A tryptophan sits on a loop at this site, sharing it with a cluster of phenylalanines, a short helix and a strand whose backbone is available for pairing. The target is a bacterial beta-hydroxyacyl-ACP dehydratase, an enzyme of fatty acid synthesis, and the binder is a 78-residue miniprotein. All structures and binding changes here are computational predictions, not laboratory observations.

Target sequence: MTYAELSHAEKVERILKVLPQQKPFRYVDNIDYLDEEKVVGSYTFREDEWFYQGHFPGNPITPGVILLESMAQIGIASLAIHLFFLANRNPEDRITFFQSANVDFLYPVRPGDKVIVKAQKTFFKMGKIKADVQMYLSDETVVAKGTVIGMGVKKG

Starting binder: MSARVREEDGRTIIELEGDDFRFRFSFTPDNPEAALIRQLIEDPDVDPEAVISFLEEAGRRSPLFRRLLRAFERWLRE

Co-folded model of the target and the binder:
Amino acid sequence: MTYAELSHAEKVERILKVLPQQKPFRYVDNIDYLDEEKVVGSYTFREDEWFYQGHFPGNPITPGVILLESMAQIGIASLAIHLFFLANRNPEDRITFFQSANVDFLYPVRPGDKVIVKAQKTFFKMGKIKADVQMYLSDETVVAKGTVIGMGVKKG
Amino acid sequence: MSARVREEDGRTIIELEGDDFRFRFSFTPDNPEAALIRQLIEDPDVDPEAVISFLEEAGRRSPLFRRLLRAFERWLRE
Repeated sequence: MTYAELSHAEKVERILKVLPQQKPFRYVDNIDYLDEEKVVGSYTFREDEWFYQGHFPGNPITPGVILLESMAQIGIASLAIHLFFLANRNPEDRITFFQSANVDFLYPVRPGDKVIVKAQKTFFKMGKIKADVQMYLSDETVVAKGTVIGMGVKKG
Repeated sequence: MSARVREEDGRTIIELEGDDFRFRFSFTPDNPEAALIRQLIEDPDVDPEAVISFLEEAGRRSPLFRRLLRAFERWLRE
């Protein structure tokens, strides 16, 4: 059975198994939709996330760079892995790193908030993936949006 | 490599640039993360160890945070 013939749940399981980020820096709980152009995923920030102790005492707010990490894991890394599998290529031979990001942080995300990331691929060639990304709360408040470019390089 | 902070229409713009990466972040005017970053860049008396400790924790498994840590450390020594 080829990867393309797997169920959505089976595809997501394989993608999340290969995704290089691990706890406490994994910021994807689910991938709810995935095709060759788009991905929708989610993560719920827990009350006990390590960064809330220092950011900020008495006023916990998720750092913008953590929101960016979640958008990248869902919108860039997961989608690139999916596209590698569809092309019958091994995504484990490469790591994806940020080449650039242009992101507006529009609304605070706090402990207990669920964020939903929607990403639309605009480019995938020559080891580079570019996507437009949006992150929003369950009530549809947009908390961040922008463009992220990742580039895969061969592991060591 | 450079790190710059500026104000534009009340938003805080942070730009980080190196040979193989480019980041631009914008924050709303009342965002406390942006206020901290501005304070770190503009106030020589701020305690950089707290910021470094945060970035080191974040950077252990994230290439993004590792790049940010190196840029921030370099900026502090200039």

The binder's third strand, from Arg22 to Ser26, pairs with the target strand running from Gln99 to Phe105. Its helices cover the neighbouring surface, including the target's Trp50, Phe56 and Val65. This design is the initial running best, and each variant is built on the running best of the moment.

When Ser26Tyr is introduced, predicted binding is weakened. The binder's Ser26 pairs with the backbone of target Val103 and Phe105 and hydrogen-bonds to Asp104. The variant has no reliable docked structure, so I can only infer that tyrosine is a poor substitute for that short polar side chain.

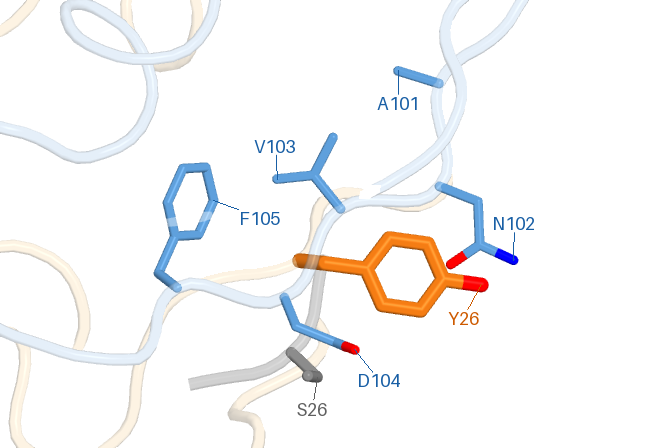
Ser26Tyr overlaid on the earlier pose beside target Val103, Asp104 and Phe105, with the old side chain gray, the new one orange and target residues blue. Only one of the repeated predictions is pictured each time, with dashes for its possible hydrogen bonds; only those that persist from model to model count as bonds in the text.

Quick pass on Phe54Ile/Ala58Arg: it seems to hurt binding in the prediction. Both original residues lie on the binder's second helix against target Trp50, and Phe54 also meets target Pro63. The variant cannot be placed with confidence. Losing the ring or crowding the tryptophan with arginine could each be responsible.

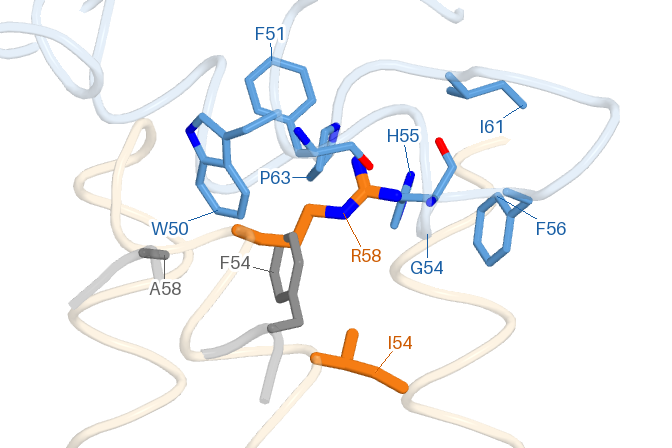
Phe54Ile/Ala58Arg overlaid on the earlier pose near target Trp50, Phe51 and Pro63.

The binder with Arg24Pro/Glu73Leu is predicted to underperform the running best. Its Arg24 normally pairs with target Ala101 and Val103, hydrogen-bonds to Asn102 and forms a salt bridge with Asp104, while Glu73, on the third helix, makes no lasting contact. No convincing complex emerges. Proline has neither the charge nor a backbone NH, making it the likelier culprit.

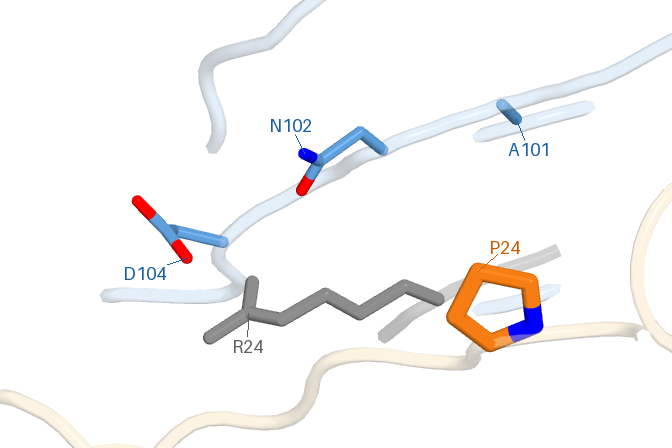
Arg24Pro overlaid on the earlier pose next to target Ala101, Asn102 and Asp104.

In the Glu33Met/Ser62Asn variant, the modelled bond with the target is weaker than in the running best. Glu33, on the binder's first helix, rests against target His55 and Pro63 and hydrogen-bonds to the Gly64 backbone, something methionine does poorly. The binder's loop residue Ser62 has no stable contact at this stage. The docking is uncertain, and the two effects cannot be separated.

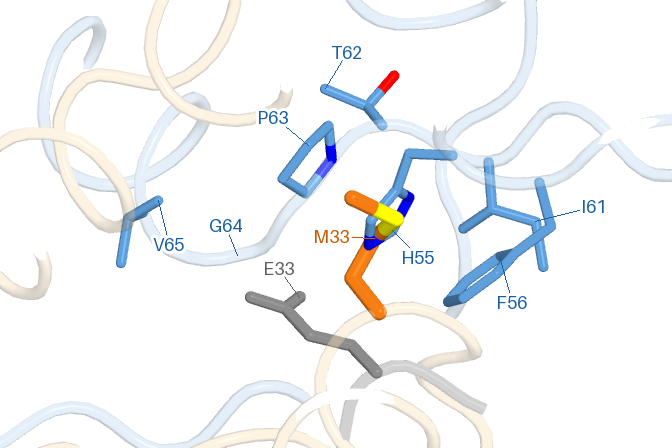
Glu33Met overlaid on the earlier pose by target His55, Pro63 and Gly64.

All told, the Arg24His/Leu68Asn variant is predicted to bind more weakly. Histidine is shorter than arginine and usually neutral, so it probably gives up the salt bridge to target Asp104. Asparagine puts a polar group where the binder's third helix leans on target Val65. Either could explain why no dependable pose results.

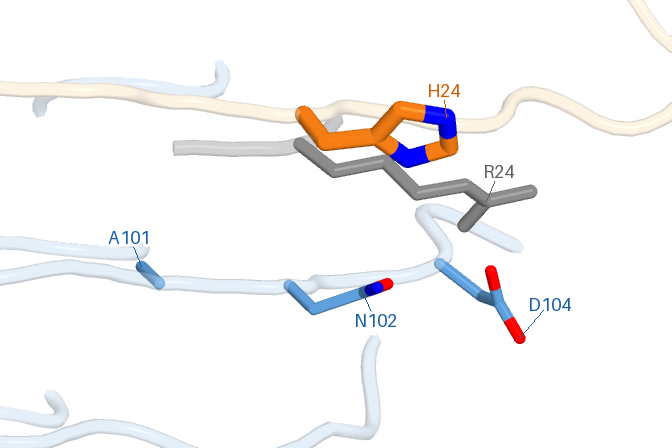
Arg24His with target Ala101, Asn102 and Asp104.

With Phe21Gln introduced, computed binding drops. The binder's Phe21, in the loop before the pairing strand, only grazes target Phe98 and Gln99, yet the variant fails to dock convincingly. So light a contact hardly explains that; perhaps the ring supports the binder's own fold.

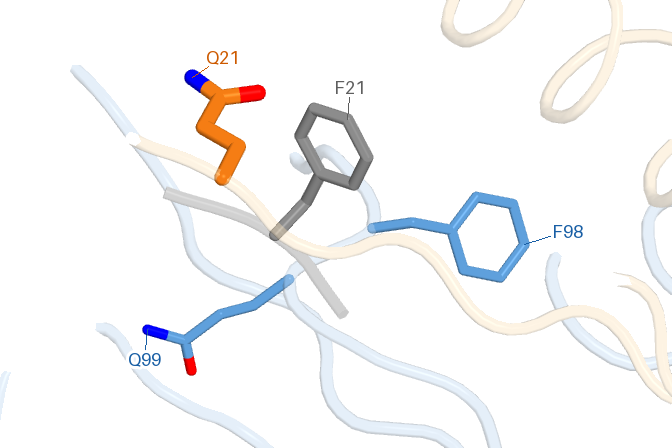
Phe21Gln overlaid on the earlier pose near target Phe98 and Gln99.

Quick pass on Arg61Tyr: it seems to help predicted binding a great deal. On the binder's second helix, Arg61 lies against target Phe25. Tyrosine keeps that contact and adds target Pro24, while the binder's Ala58 now reaches the same phenylalanine. A flat ring plausibly suits this nonpolar loop better than a flexible, charged chain. This becomes the running best.

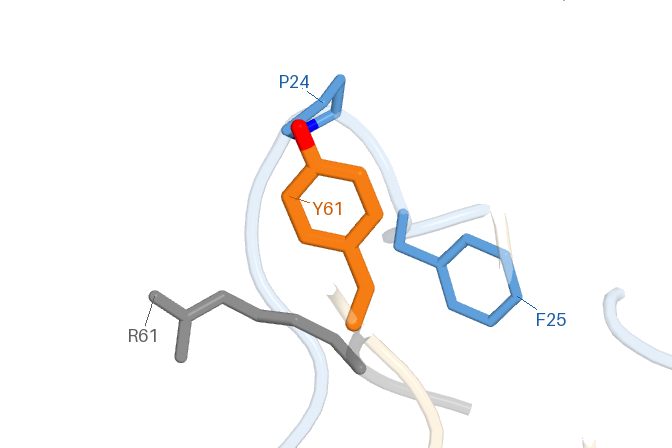
Arg61Tyr beside target Pro24 and Phe25.

The binder with Arg24Met/Phe54Leu falls far below the new running best in predicted binding. Methionine preserves the strand pairing but loses the hydrogen bond to target Asn102 and the salt bridge to Asp104. The binder's Phe54, which now nestles among target Trp50, Phe51, Pro63, Val65 and Ile66, gives way to a leucine touching only Trp50 and Pro63. Both losses may contribute.

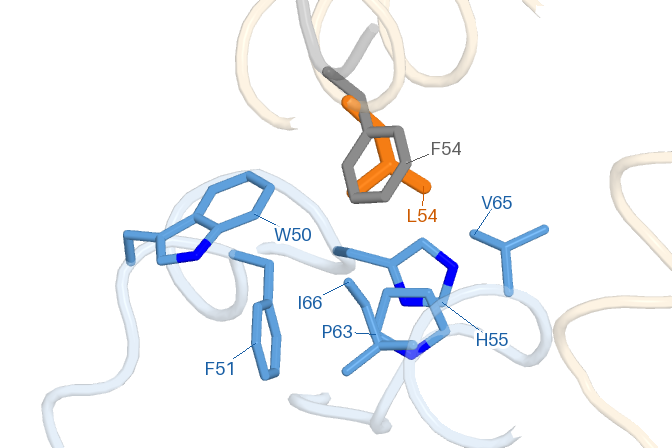
Phe54Leu among target Trp50, Phe51, Pro63, Val65 and Ile66.

In the Phe23Ile/Ser26Asn variant, the predicted bond with the target is much weaker. Phe23, on the binder's pairing strand, covers target Leu68, Ser100 and Ala101, whereas isoleucine reaches only Ala101. Asn26 keeps serine's interactions and adds a hydrogen bond to target Asn102, but the binder's Arg24 loses its own bond to that residue. I suspect the lost packing, though neither mutation is tried alone.

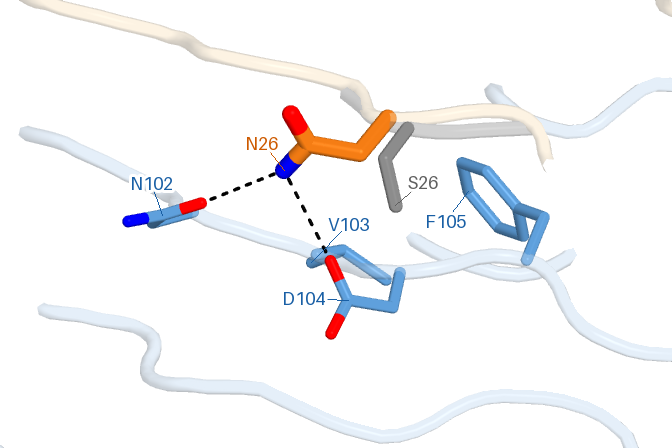
Ser26Asn alongside target Asn102, Val103, Asp104 and Phe105.

All told, Phe27Tyr is expected to bind far more weakly. Either ring, at the end of the binder's pairing strand, lies against target Phe105. A hydrogen bond from binder Arg11 to that residue's backbone disappears, but the contacts otherwise say little. The added hydroxyl may be unwelcome in a snug, nonpolar space.

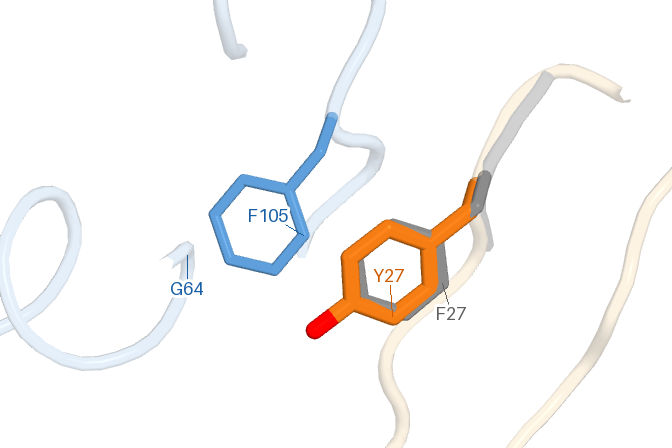
Phe27Tyr with target Gly64 and Phe105.

When Ser62Arg/Leu64Ala goes into the running best, predicted binding is sharply weakened. The binder's Ser62 by now touches target Phe25. Arginine keeps that and adds a salt bridge to Glu69, a hydrogen bond to the Thr96 backbone and contact with Phe98. On the binder's third helix, Leu64 has no persistent contact in the running best, and alanine just brushes target Phe98. Binder Phe23 also loses target Leu68. The new polar bonds may not repay the cost of burying a charge, or alanine may loosen the packing.

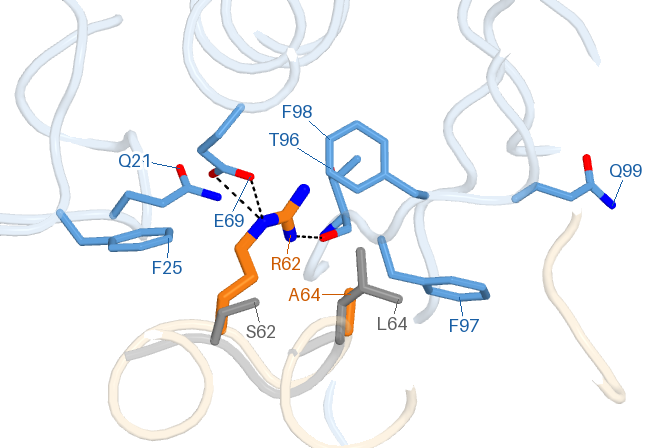
Ser62Arg/Leu64Ala near target Phe25, Glu69, Thr96 and Phe98.

Quick pass on Phe27Leu: it seems to hurt modelled binding. Leucine still meets target Phe105, and binder Glu33 gains a hydrogen bond to target His55, while the binder's Arg11 bond is lost again. With tyrosine also scoring below phenylalanine, the position appears to prefer an unsubstituted aromatic ring.

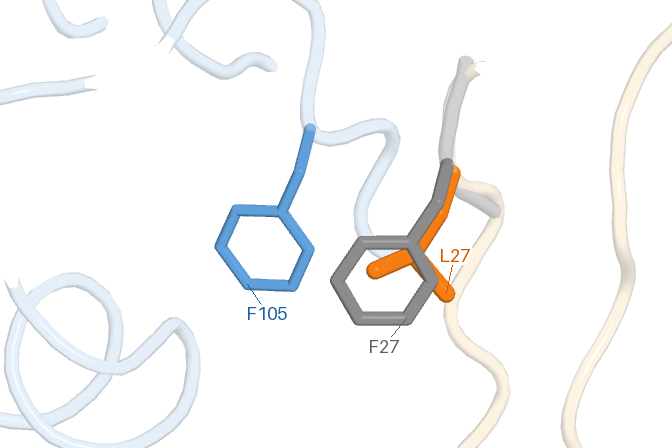
Phe27Leu against target Phe105.

The binder with Val5Arg/Glu57Tyr is predicted to underperform the running best badly. Val5, on its first strand, is away from the interface, while Glu57, on its second helix, rests on target Trp50. No trustworthy pose is found. Tyrosine might crowd the tryptophan, or arginine might disturb the binder's sheet.

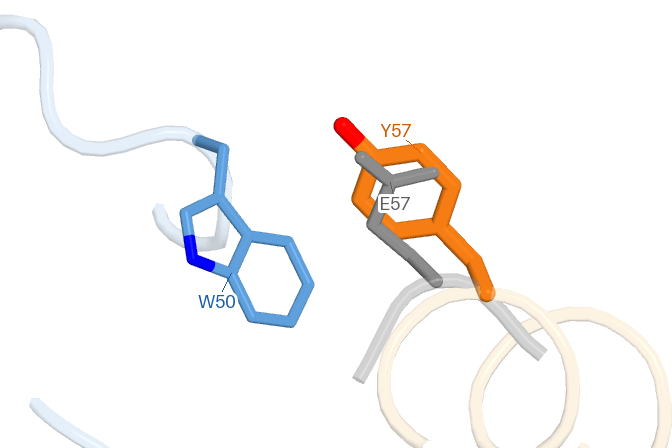
Glu57Tyr next to target Trp50.

In the Thr12Val variant, the computed bond is weaker than in the running best. Neither side chain, on the binder's second strand, holds a contact with the target. Elsewhere the binder gains contacts with target Ile66, Leu106 and Pro108, while its Arg11, Phe23 and Ala58 each lose an interaction. That reshuffling offers no clear explanation.

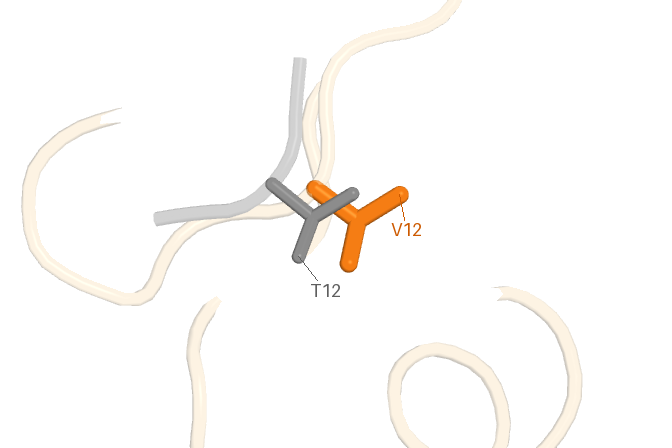
Thr12Val, with no target residue close enough to be drawn.

All told, Arg22Lys is predicted to bind about the same. Both residues pair with target Ala101 through the backbone, so exchanging one long, positive side chain for another presumably matters little. The running best keeps its arginine.

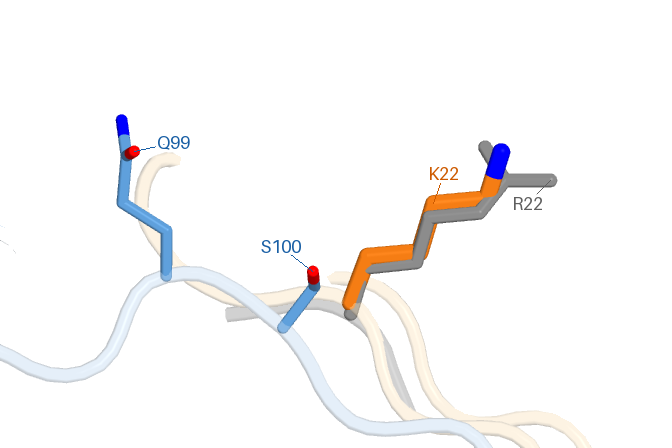
Arg22Lys near target Gln99 and Ser100.

When Thr28Val/Leu64Phe is introduced, predicted binding improves. Just beyond the binder's pairing strand, Val28 retains threonine's contact with target Leu106 and adds a backbone hydrogen bond to Phe105. Phe64 reaches target Phe98, where leucine had no firm hold, and binder Arg67 settles against target Phe97. Longer pairing and added aromatic packing could both help. The Arg11 bond vanishes here too, so it is apparently dispensable. Both mutations are carried forward.

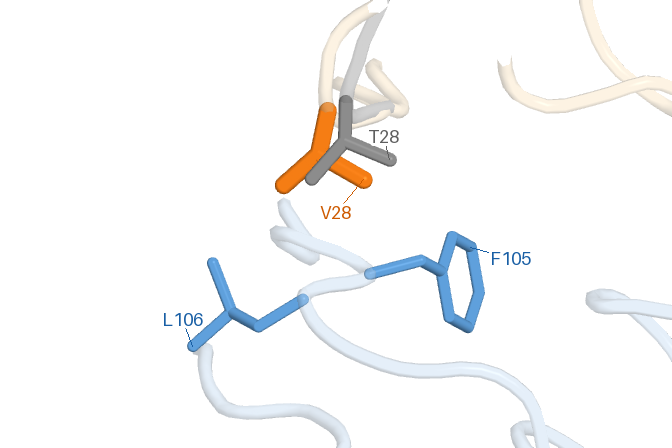
Thr28Val beside target Phe105 and Leu106.

The best design overall is therefore Thr28Val/Arg61Tyr/Leu64Phe, with a confidently modelled interface and far better predicted binding than the start.

Final binder: MSARVREEDGRTIIELEGDDFRFRFSFVPDNPEAALIRQLIEDPDVDPEAVISFLEEAGRYSPFFRRLLRAFERWLRE

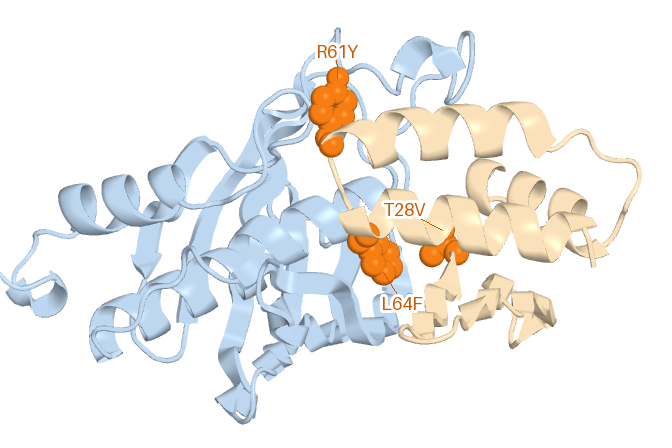
The final complex, with the target pale blue, the binder pale orange and side chains that differ from the start shown as orange spheres.

For this target, the predictions favor a binder strand paired along target Gln99 to Phe105, with aromatic packing around it. On the binder, the clearest preferences are tyrosine at 61, against target Pro24 and Phe25, and phenylalanine at 27, against target Phe105. Small, polar Ser26 suits target Asp104, Phe21 is worth keeping, and position 22 accepts arginine or lysine.

Paired mutations give softer support for other binder positions: arginine at 24 for target Asp104, glutamate at 33 for the target's Gly64 backbone, valine at 28 by target Leu106, and phenylalanines at 23, 54 and 64 for the surfaces around target Leu68, Trp50 and Phe98. The predictions argue against proline in the pairing strand, tyrosine at 26 or 27, smaller replacements for the binder's contacting rings, and assuming that an extra salt bridge is a net gain.